Recognition of a YKOF-related protein by a nanobody

The starting design is a nanobody that rests its CDR2 and CDR3 loops against a largely helical face of a YKOF-related family protein from Chloroflexota. All structures and binding effects described here are predicted rather than measured.

Target: MLEGIVLTALEAQAIKEKIEAIKRSCEIQEEPHVIIEGLNELLPLLTGEDLIEKRFITAQFSLYPLRQSSLSQTINLALDALEDFNLKTQPGSMSTVISGTQRAVWGGLQGAFSNAASQAEVVMVVTISNAC

Starting nanobody: QVQLQESGGGLVQAGGSLRLSCAASGRTFSLKIMGWFRQAPGKEREFVAAVNWRSGNTYYADSVKGRFTISRDNAKNTVFLQMNSLKPEDTAVYYCAGSESYIGPFRPENYDYWGKGTQVTVSS

Here is the predicted structure of the unmutated complex.
Amino acid sequence: MLEGIVLTALEAQAIKEKIEAIKRSCEIQEEPHVIIEGLNELLPLLTGEDLIEKRFITAQFSLYPLRQSSLSQTINLALDALEDFNLKTQPGSMSTVISGTQRAVWGGLQGAFSNAASQAEVVMVVTISNAC
Amino acid sequence: QVQLQESGGGLVQAGGSLRLSCAASGRTFSLKIMGWFRQAPGKEREFVAAVNWRSGNTYYADSVKGRFTISRDNAKNTVFLQMNSLKPEDTAVYYCAGSESYIGPFRPENYDYWGKGTQVTVSS
Repeated sequence: MLEGIVLTALEAQAIKEKIEAIKRSCEIQEEPHVIIEGLNELLPLLTGEDLIEKRFITAQFSLYPLRQSSLSQTINLALDALEDFNLKTQPGSMSTVISGTQRAVWGGLQGAFSNAASQAEVVMVVTISNAC
Repeated sequence: QVQLQESGGGLVQAGGSLRLSCAASGRTFSLKIMGWFRQAPGKEREFVAAVNWRSGNTYYADSVKGRFTISRDNAKNTVFLQMNSLKPEDTAVYYCAGSESYIGPFRPENYDYWGKGTQVTVSS
């Protein structure tokens, strides 16, 4: 459920039907412009959000706590913050990859930085991609 | 919609131990972080320890690290604070707190639910 959006039963059904139509277009491998047109038609039903902000995006971030003898608590705080957001998270040894809507990814990065920064001076390096 | 109740406080001599308990009831499934704060007379409420409800990750104030251990009994919705090697400066009212967010676990203003507190007094 999208936070801050209240939908009538008719609006919810229309969104469901449009989503199902878009899924079918992807399953039969229609040309990308048909799928994009379907997504553009879904935007007015979701009110108030830019199409770019609704796209599924991926970010990779690395967190470097400065002047710390132990890194684990600071890194765990950042990873904890990500769980407030609807994200797929793949922690690695050198970086963490997160995927989700633009709102969720940026919110997660902000939360992660805020939690880590409460415990240490930190540097966060972020790479972002909007590939589908 | 969540109620928190502390127990286990009391009087103990320096060097001794106490175990605090915090029982959560109500809509406990919404809790993400559980923590302990303390307030000595004339001082602001300060962070002591916290535990991530899902992952089990724990966090401690520097002043208690190595002496205090926070733990959780998932089956009973109960959080414990084991306090060892107690010092007179640990004397305070200890509050259990719960948050529906993983963000800002060291700041009391980011916690949604609070117990009434339990007194811990450490004598010389």

Numbering is sequential along each chain, not by an antibody scheme. The target presents three acids: Asp80 hydrogen-bonds to the binder's Asn52, Asn57 and Tyr59, Glu83 pairs with its Arg54, and Asp84 engages its Lys32, Ser101 and Tyr102. Nearby, binder residues Ile103, Pro105 and Phe106 cover less polar surface. Each variant changes the baseline, the best nanobody so far.

Changing Tyr59 to Gln and Pro105 to Glu makes predicted affinity far lower. Both original residues lie against target Leu77, which plausibly suits polar replacements poorly. No reliable pose emerges, so the new contacts are unknown.

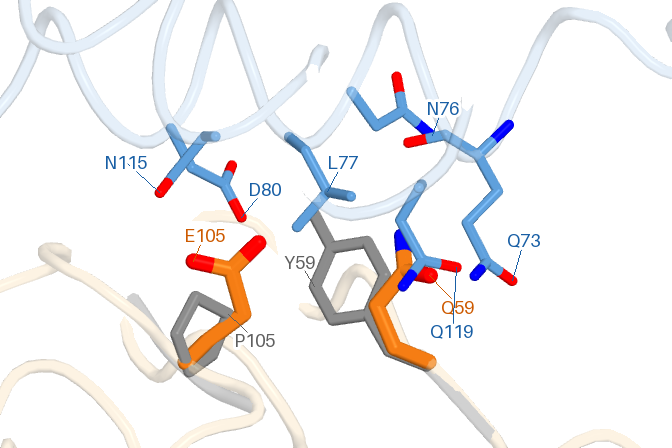
Tyr59 to Gln and Pro105 to Glu are overlaid on the baseline pose near target Leu77 and Asp80, with old side chains gray, new ones orange and target residues blue. Dashes in these pictures mark polar contacts in a single prediction; the discussion ignores those that don't recur across predictions.

A CDR2 variant with Arg54 to His, Asn57 to Ser and Tyr59 to Ala greatly underperforms in silico and cannot be placed with confidence. The shorter side chains probably forfeit the salt bridge to target Glu83 and hydrogen bonds to target Asp80.

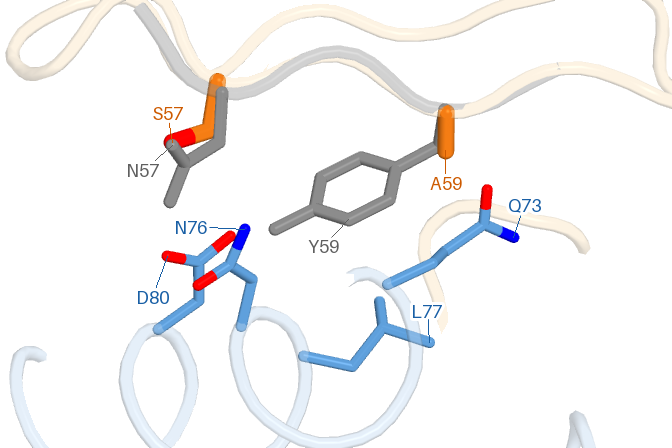
Tyr59 to Ala and Asn57 to Ser are overlaid near target Asn76 and Asp80.

In CDR1, Lys32 to Tyr alone is expected to reduce affinity sharply. The pose becomes uncertain, perhaps because a neutral ring cannot replace the lysine's salt bridge with target Asp84.

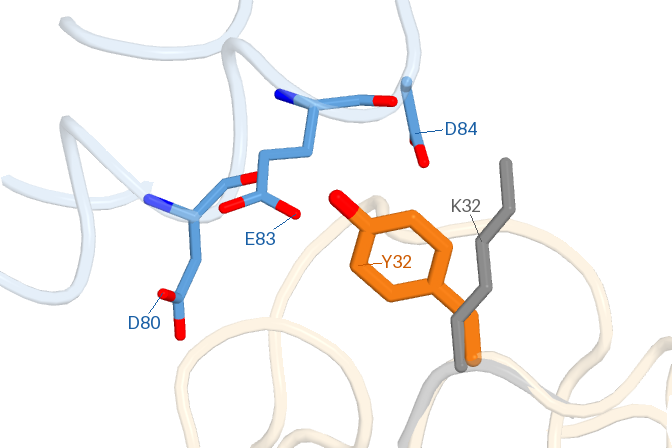
Lys32 to Tyr is overlaid near target Asp84.

With Tyr102 to Lys and Gly104 to Pro in CDR3, the modelled interface deteriorates. Lys102 pairs with target Asp84 but gives up the tyrosine's packing and backbone hydrogen bonds. Pro104 touches target Leu77 and Asn115, without the glycine's backbone bond to the latter. New hydrogen bonds from binder Ser55 and Tyr60 apparently fail to compensate, and the binder's Arg54 salt bridge also goes.

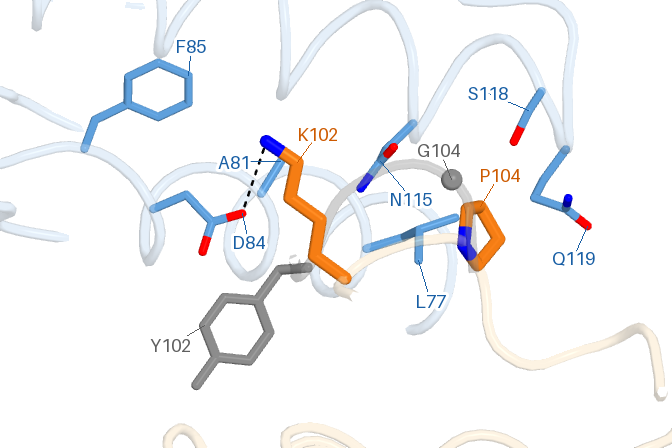
Tyr102 to Lys and Gly104 to Pro appear with target Leu77, Asp84 and Asn115.

Ile103 to Leu with Phe106 to Tyr is far inferior by the score and yields no dependable pose. In the baseline, the isoleucine nestles among target Ala81, Asp84, Phe85 and Gly111, while the phenylalanine meets target Leu77, Ser118 and Gln119. Altered branching or an added hydroxyl may disturb this fit.

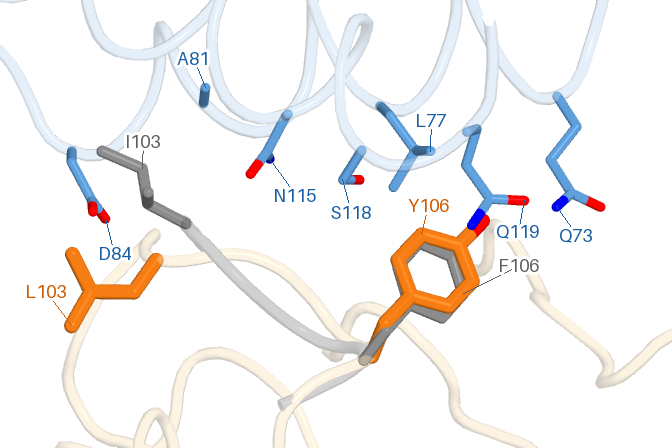
Ile103 to Leu and Phe106 to Tyr are overlaid near target Leu77, Ala81 and Gln119.

Combining Asn52 to Tyr, Glu100 to Pro and Tyr111 to Phe leaves predicted affinity much lower and the placement unresolved. Only the asparagine has substantial target contact, so crowding at target Asp80 is one possible cause; a CDR3 distorted by proline is another.

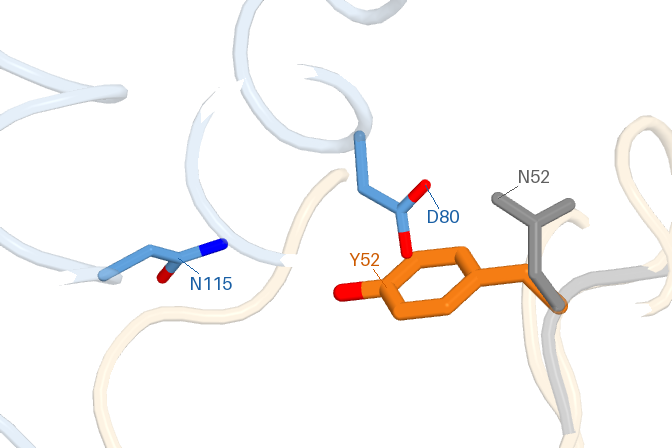
Asn52 to Tyr is overlaid near target Asp80.

Ile103 to Tyr, on its own, underperforms severely in silico. No trustworthy complex is obtained, but the site beside target Ala81 and Phe85 may be too tight for a phenol ring.

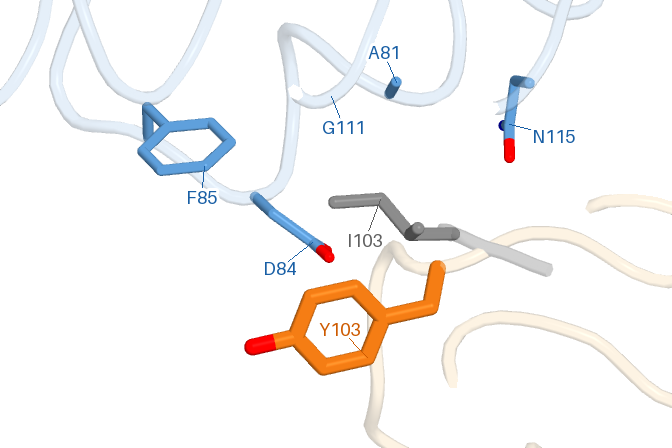
Ile103 to Tyr is overlaid near target Ala81, Phe85 and Gly111.

When Asn57 to Glu accompanies Tyr59 to Gly, the modelled interface deteriorates drastically, leaving no settled pose. Both original side chains hydrogen-bond to target Asp80. Glutamate would probably repel that acid, and glycine offers nothing in place of the ring's packing.

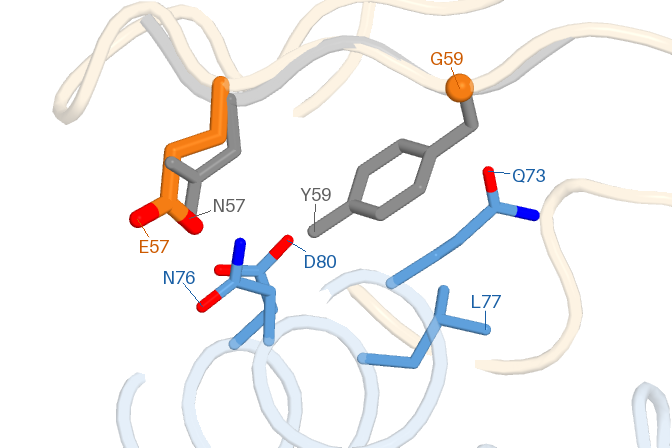
Tyr59 to Gly and Asn57 to Glu are overlaid near target Asn76 and Asp80.

Asn52 to Tyr together with Tyr59 to Phe is expected to reduce affinity greatly. The pose is undetermined, but both changes plausibly disrupt hydrogen bonding to target Asp80, one by adding bulk and the other by deleting a hydroxyl.

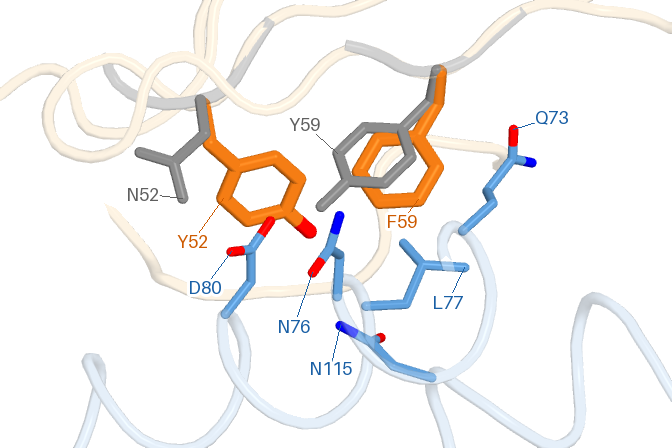
Tyr59 to Phe and Asn52 to Tyr are overlaid near target Leu77 and Asp80.

A variant carrying Arg54 to Phe, Tyr102 to Ser and Ile103 to Leu is far inferior by the score, and its position on the target is unclear. It removes the positive charge facing target Glu83 and the ring lying across all three acids, and either loss could contribute.

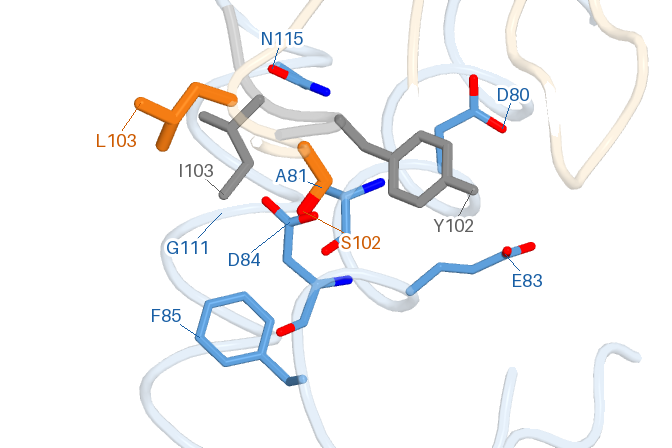
Tyr102 to Ser and Ile103 to Leu are overlaid near target Asp80, Glu83, Asp84 and Phe85.

For Tyr59 to Trp with Gly104 to Asp, predicted affinity is far lower and no clear binding mode is found. Tryptophan lacks the hydroxyl that reaches target Asp80, and aspartate may crowd the spot where the binder backbone meets target Asn115.

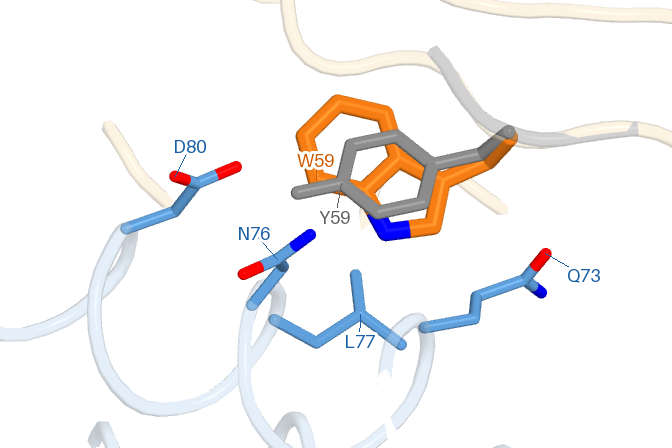
Tyr59 to Trp is overlaid near target Gln73, Leu77 and Asp80.

With Ser99 to Lys and Tyr102 to Arg in CDR3, the modelled interface improves, and this variant becomes the baseline. Arg102 preserves the tyrosine's packing and backbone bonds while adding salt bridges to target Glu83 and Asp84, although binder Arg54 and Lys32 lose theirs. Binder Asn52 and Ser55 gain hydrogen bonds to the acids. Lys99 has no lasting contact, yet its charge may complement the acidic surface from a distance, so neither change can take sole credit.

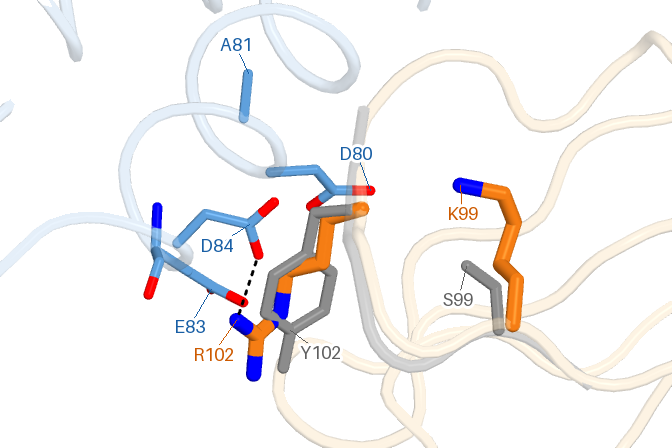
Tyr102 to Arg and Ser99 to Lys appear with target Asp80, Glu83 and Asp84.

Asn57 to Thr with Ser101 to Arg underperforms the new baseline in silico. Thr57 still touches target Asn76 but loses the hydrogen bond to target Asp80. Arg101 only grazes target Asp84, to which the serine is hydrogen-bonded. Although binder Arg54 recovers its salt bridge, extra positive charge seems a poor substitute for well-placed small donors.

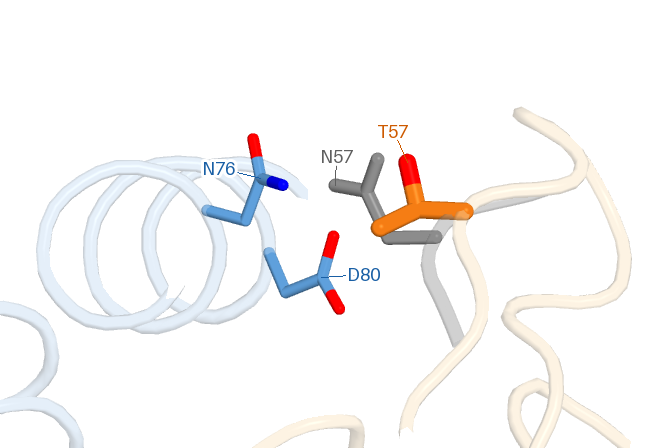
Asn57 to Thr appears with target Asn76 and Asp80.

Together, Ser30 to Ile, Asn52 to Met and Thr58 to Val are expected to enhance affinity, and all three join the baseline. Met52 rests against target Asp80 without the asparagine's hydrogen bonds, while positions 30 and 58 have no persistent contact before or after. Binder Pro105 also loses touch with target Leu77. The contacts do not explain the gain.

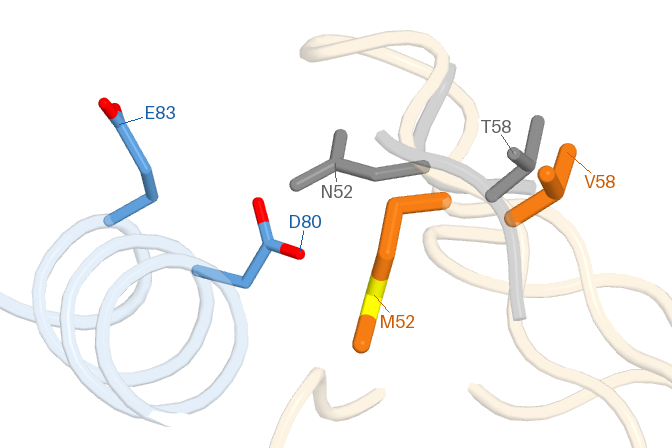
Asn52 to Met and Thr58 to Val appear with target Asp80 and Glu83.

After Asn57 to Val and Phe106 to Leu, predicted affinity is much lower, with no convincing pose. Valine's side chain cannot hydrogen-bond to target Asp80, and leucine probably covers the patch around target Leu77 less fully than a ring does.

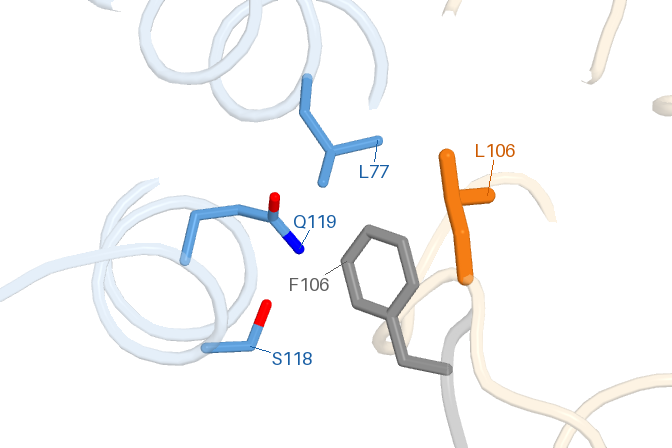
Phe106 to Leu appears with target Leu77, Ser118 and Gln119.

Tyr59 to Phe by itself is inferior by the score. The ring still meets target Gln73 and Leu77, but packing against target Asn76 is lost, as are the hydrogen bonds to target Asp80 and the helix backbone. Because the residues differ only by a hydroxyl, that group appears to be a valuable part of the interface.

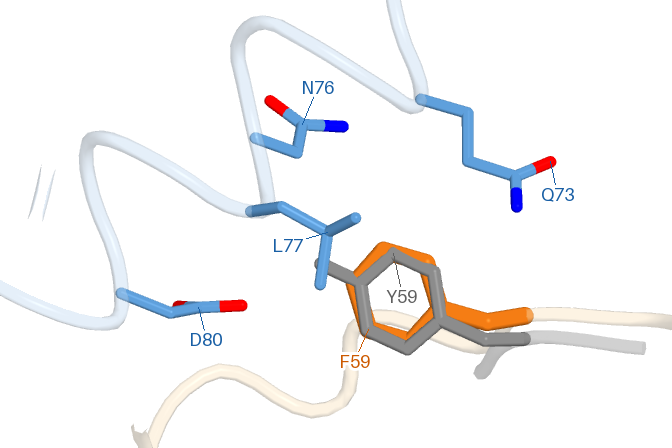
Tyr59 to Phe appears with target Gln73, Asn76, Leu77 and Asp80.

Returning Arg102 to Tyr outperforms the baseline in silico, and the change is kept. Tyrosine retains the packing across the three acids and the backbone bonds to target Asp84 and Asn115. The arginine's salt bridge to Asp84 passes back to binder Lys32, and binder Arg54 and Ile103 gain packing. A ring here may work better because it leaves charge pairing to its neighbours, which also casts doubt on arginine as the source of the earlier gain.

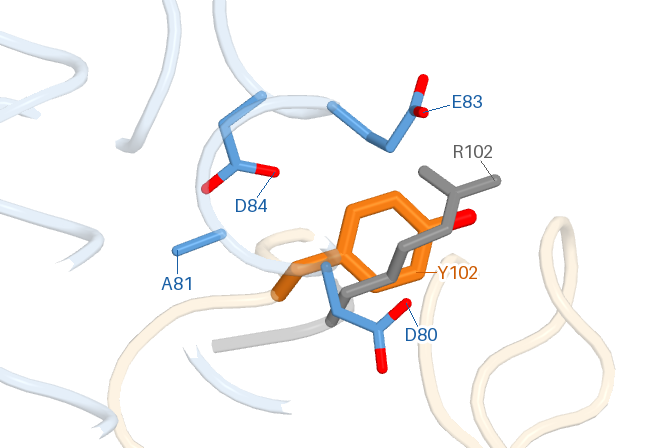
Arg102 to Tyr appears with target Asp80, Glu83 and Asp84.

Asn57 to Gln with Ile103 to Leu is expected to reduce affinity. The longer glutamine merely brushes target Gln73 and Asn76, and target Asp80 loses its hydrogen bonds from binder positions 57 and 59. New bonds to target Gln73 suggest that CDR2 shifts. Leu103 stays in the isoleucine's site but no longer touches target Asp84.

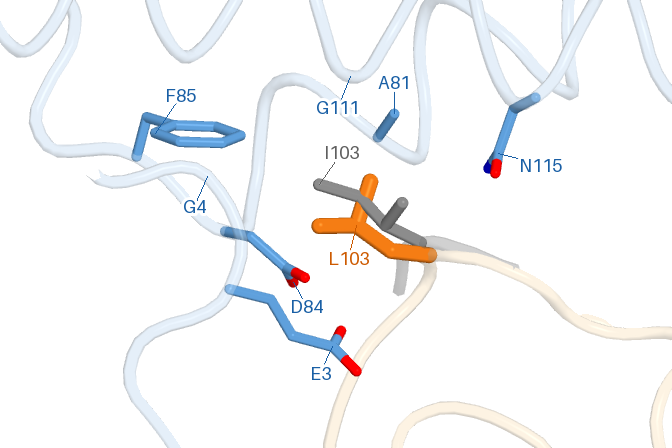
Ile103 to Leu appears with target Ala81, Asp84, Phe85 and Gly111.

The best design overall therefore carries Ser30 to Ile, Asn52 to Met, Thr58 to Val and Ser99 to Lys, with the original Tyr102 restored. Its predicted affinity is far higher than that of the start, and its interface is modelled with confidence.

Final nanobody: QVQLQESGGGLVQAGGSLRLSCAASGRTFILKIMGWFRQAPGKEREFVAAVMWRSGNVYYADSVKGRFTISRDNAKNTVFLQMNSLKPEDTAVYYCAGKESYIGPFRPENYDYWGKGTQVTVSS

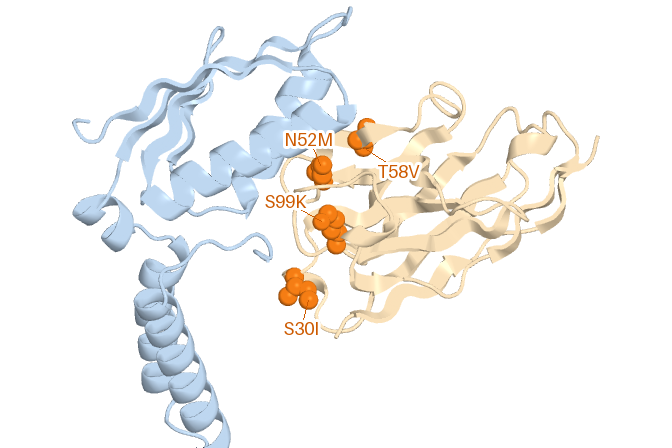
The final complex shows the target in pale blue and the binder in pale orange, with side chains that differ from the start as orange spheres.

Against this target, the predictions favor a binder that meets the acidic helix with accurately placed donors and charges. Binder Ser55, Asn57 and Tyr59 hydrogen-bond to target Asp80, binder Arg54 pairs with target Glu83, and binder Lys32 and Ser101 engage target Asp84. In CDR3 they favor tyrosine at 102 across the acids, a branched aliphatic residue at 103 beside target Ala81 and Phe85, glycine at 104 for its backbone bond to target Asn115, and phenylalanine at 106 over target Leu77. Methionine at 52 and lysine at 99 are favored too, though only as parts of combined changes.

The clearest things to avoid, each tested alone, are tyrosine at binder position 32 or 103 and loss of the Tyr59 hydroxyl. Combined variants also argue against replacing Asn57, putting a ring at 52, or adding acidic residues to the binding face. The predicted gains come with the central contacts preserved and the changes mostly outside them.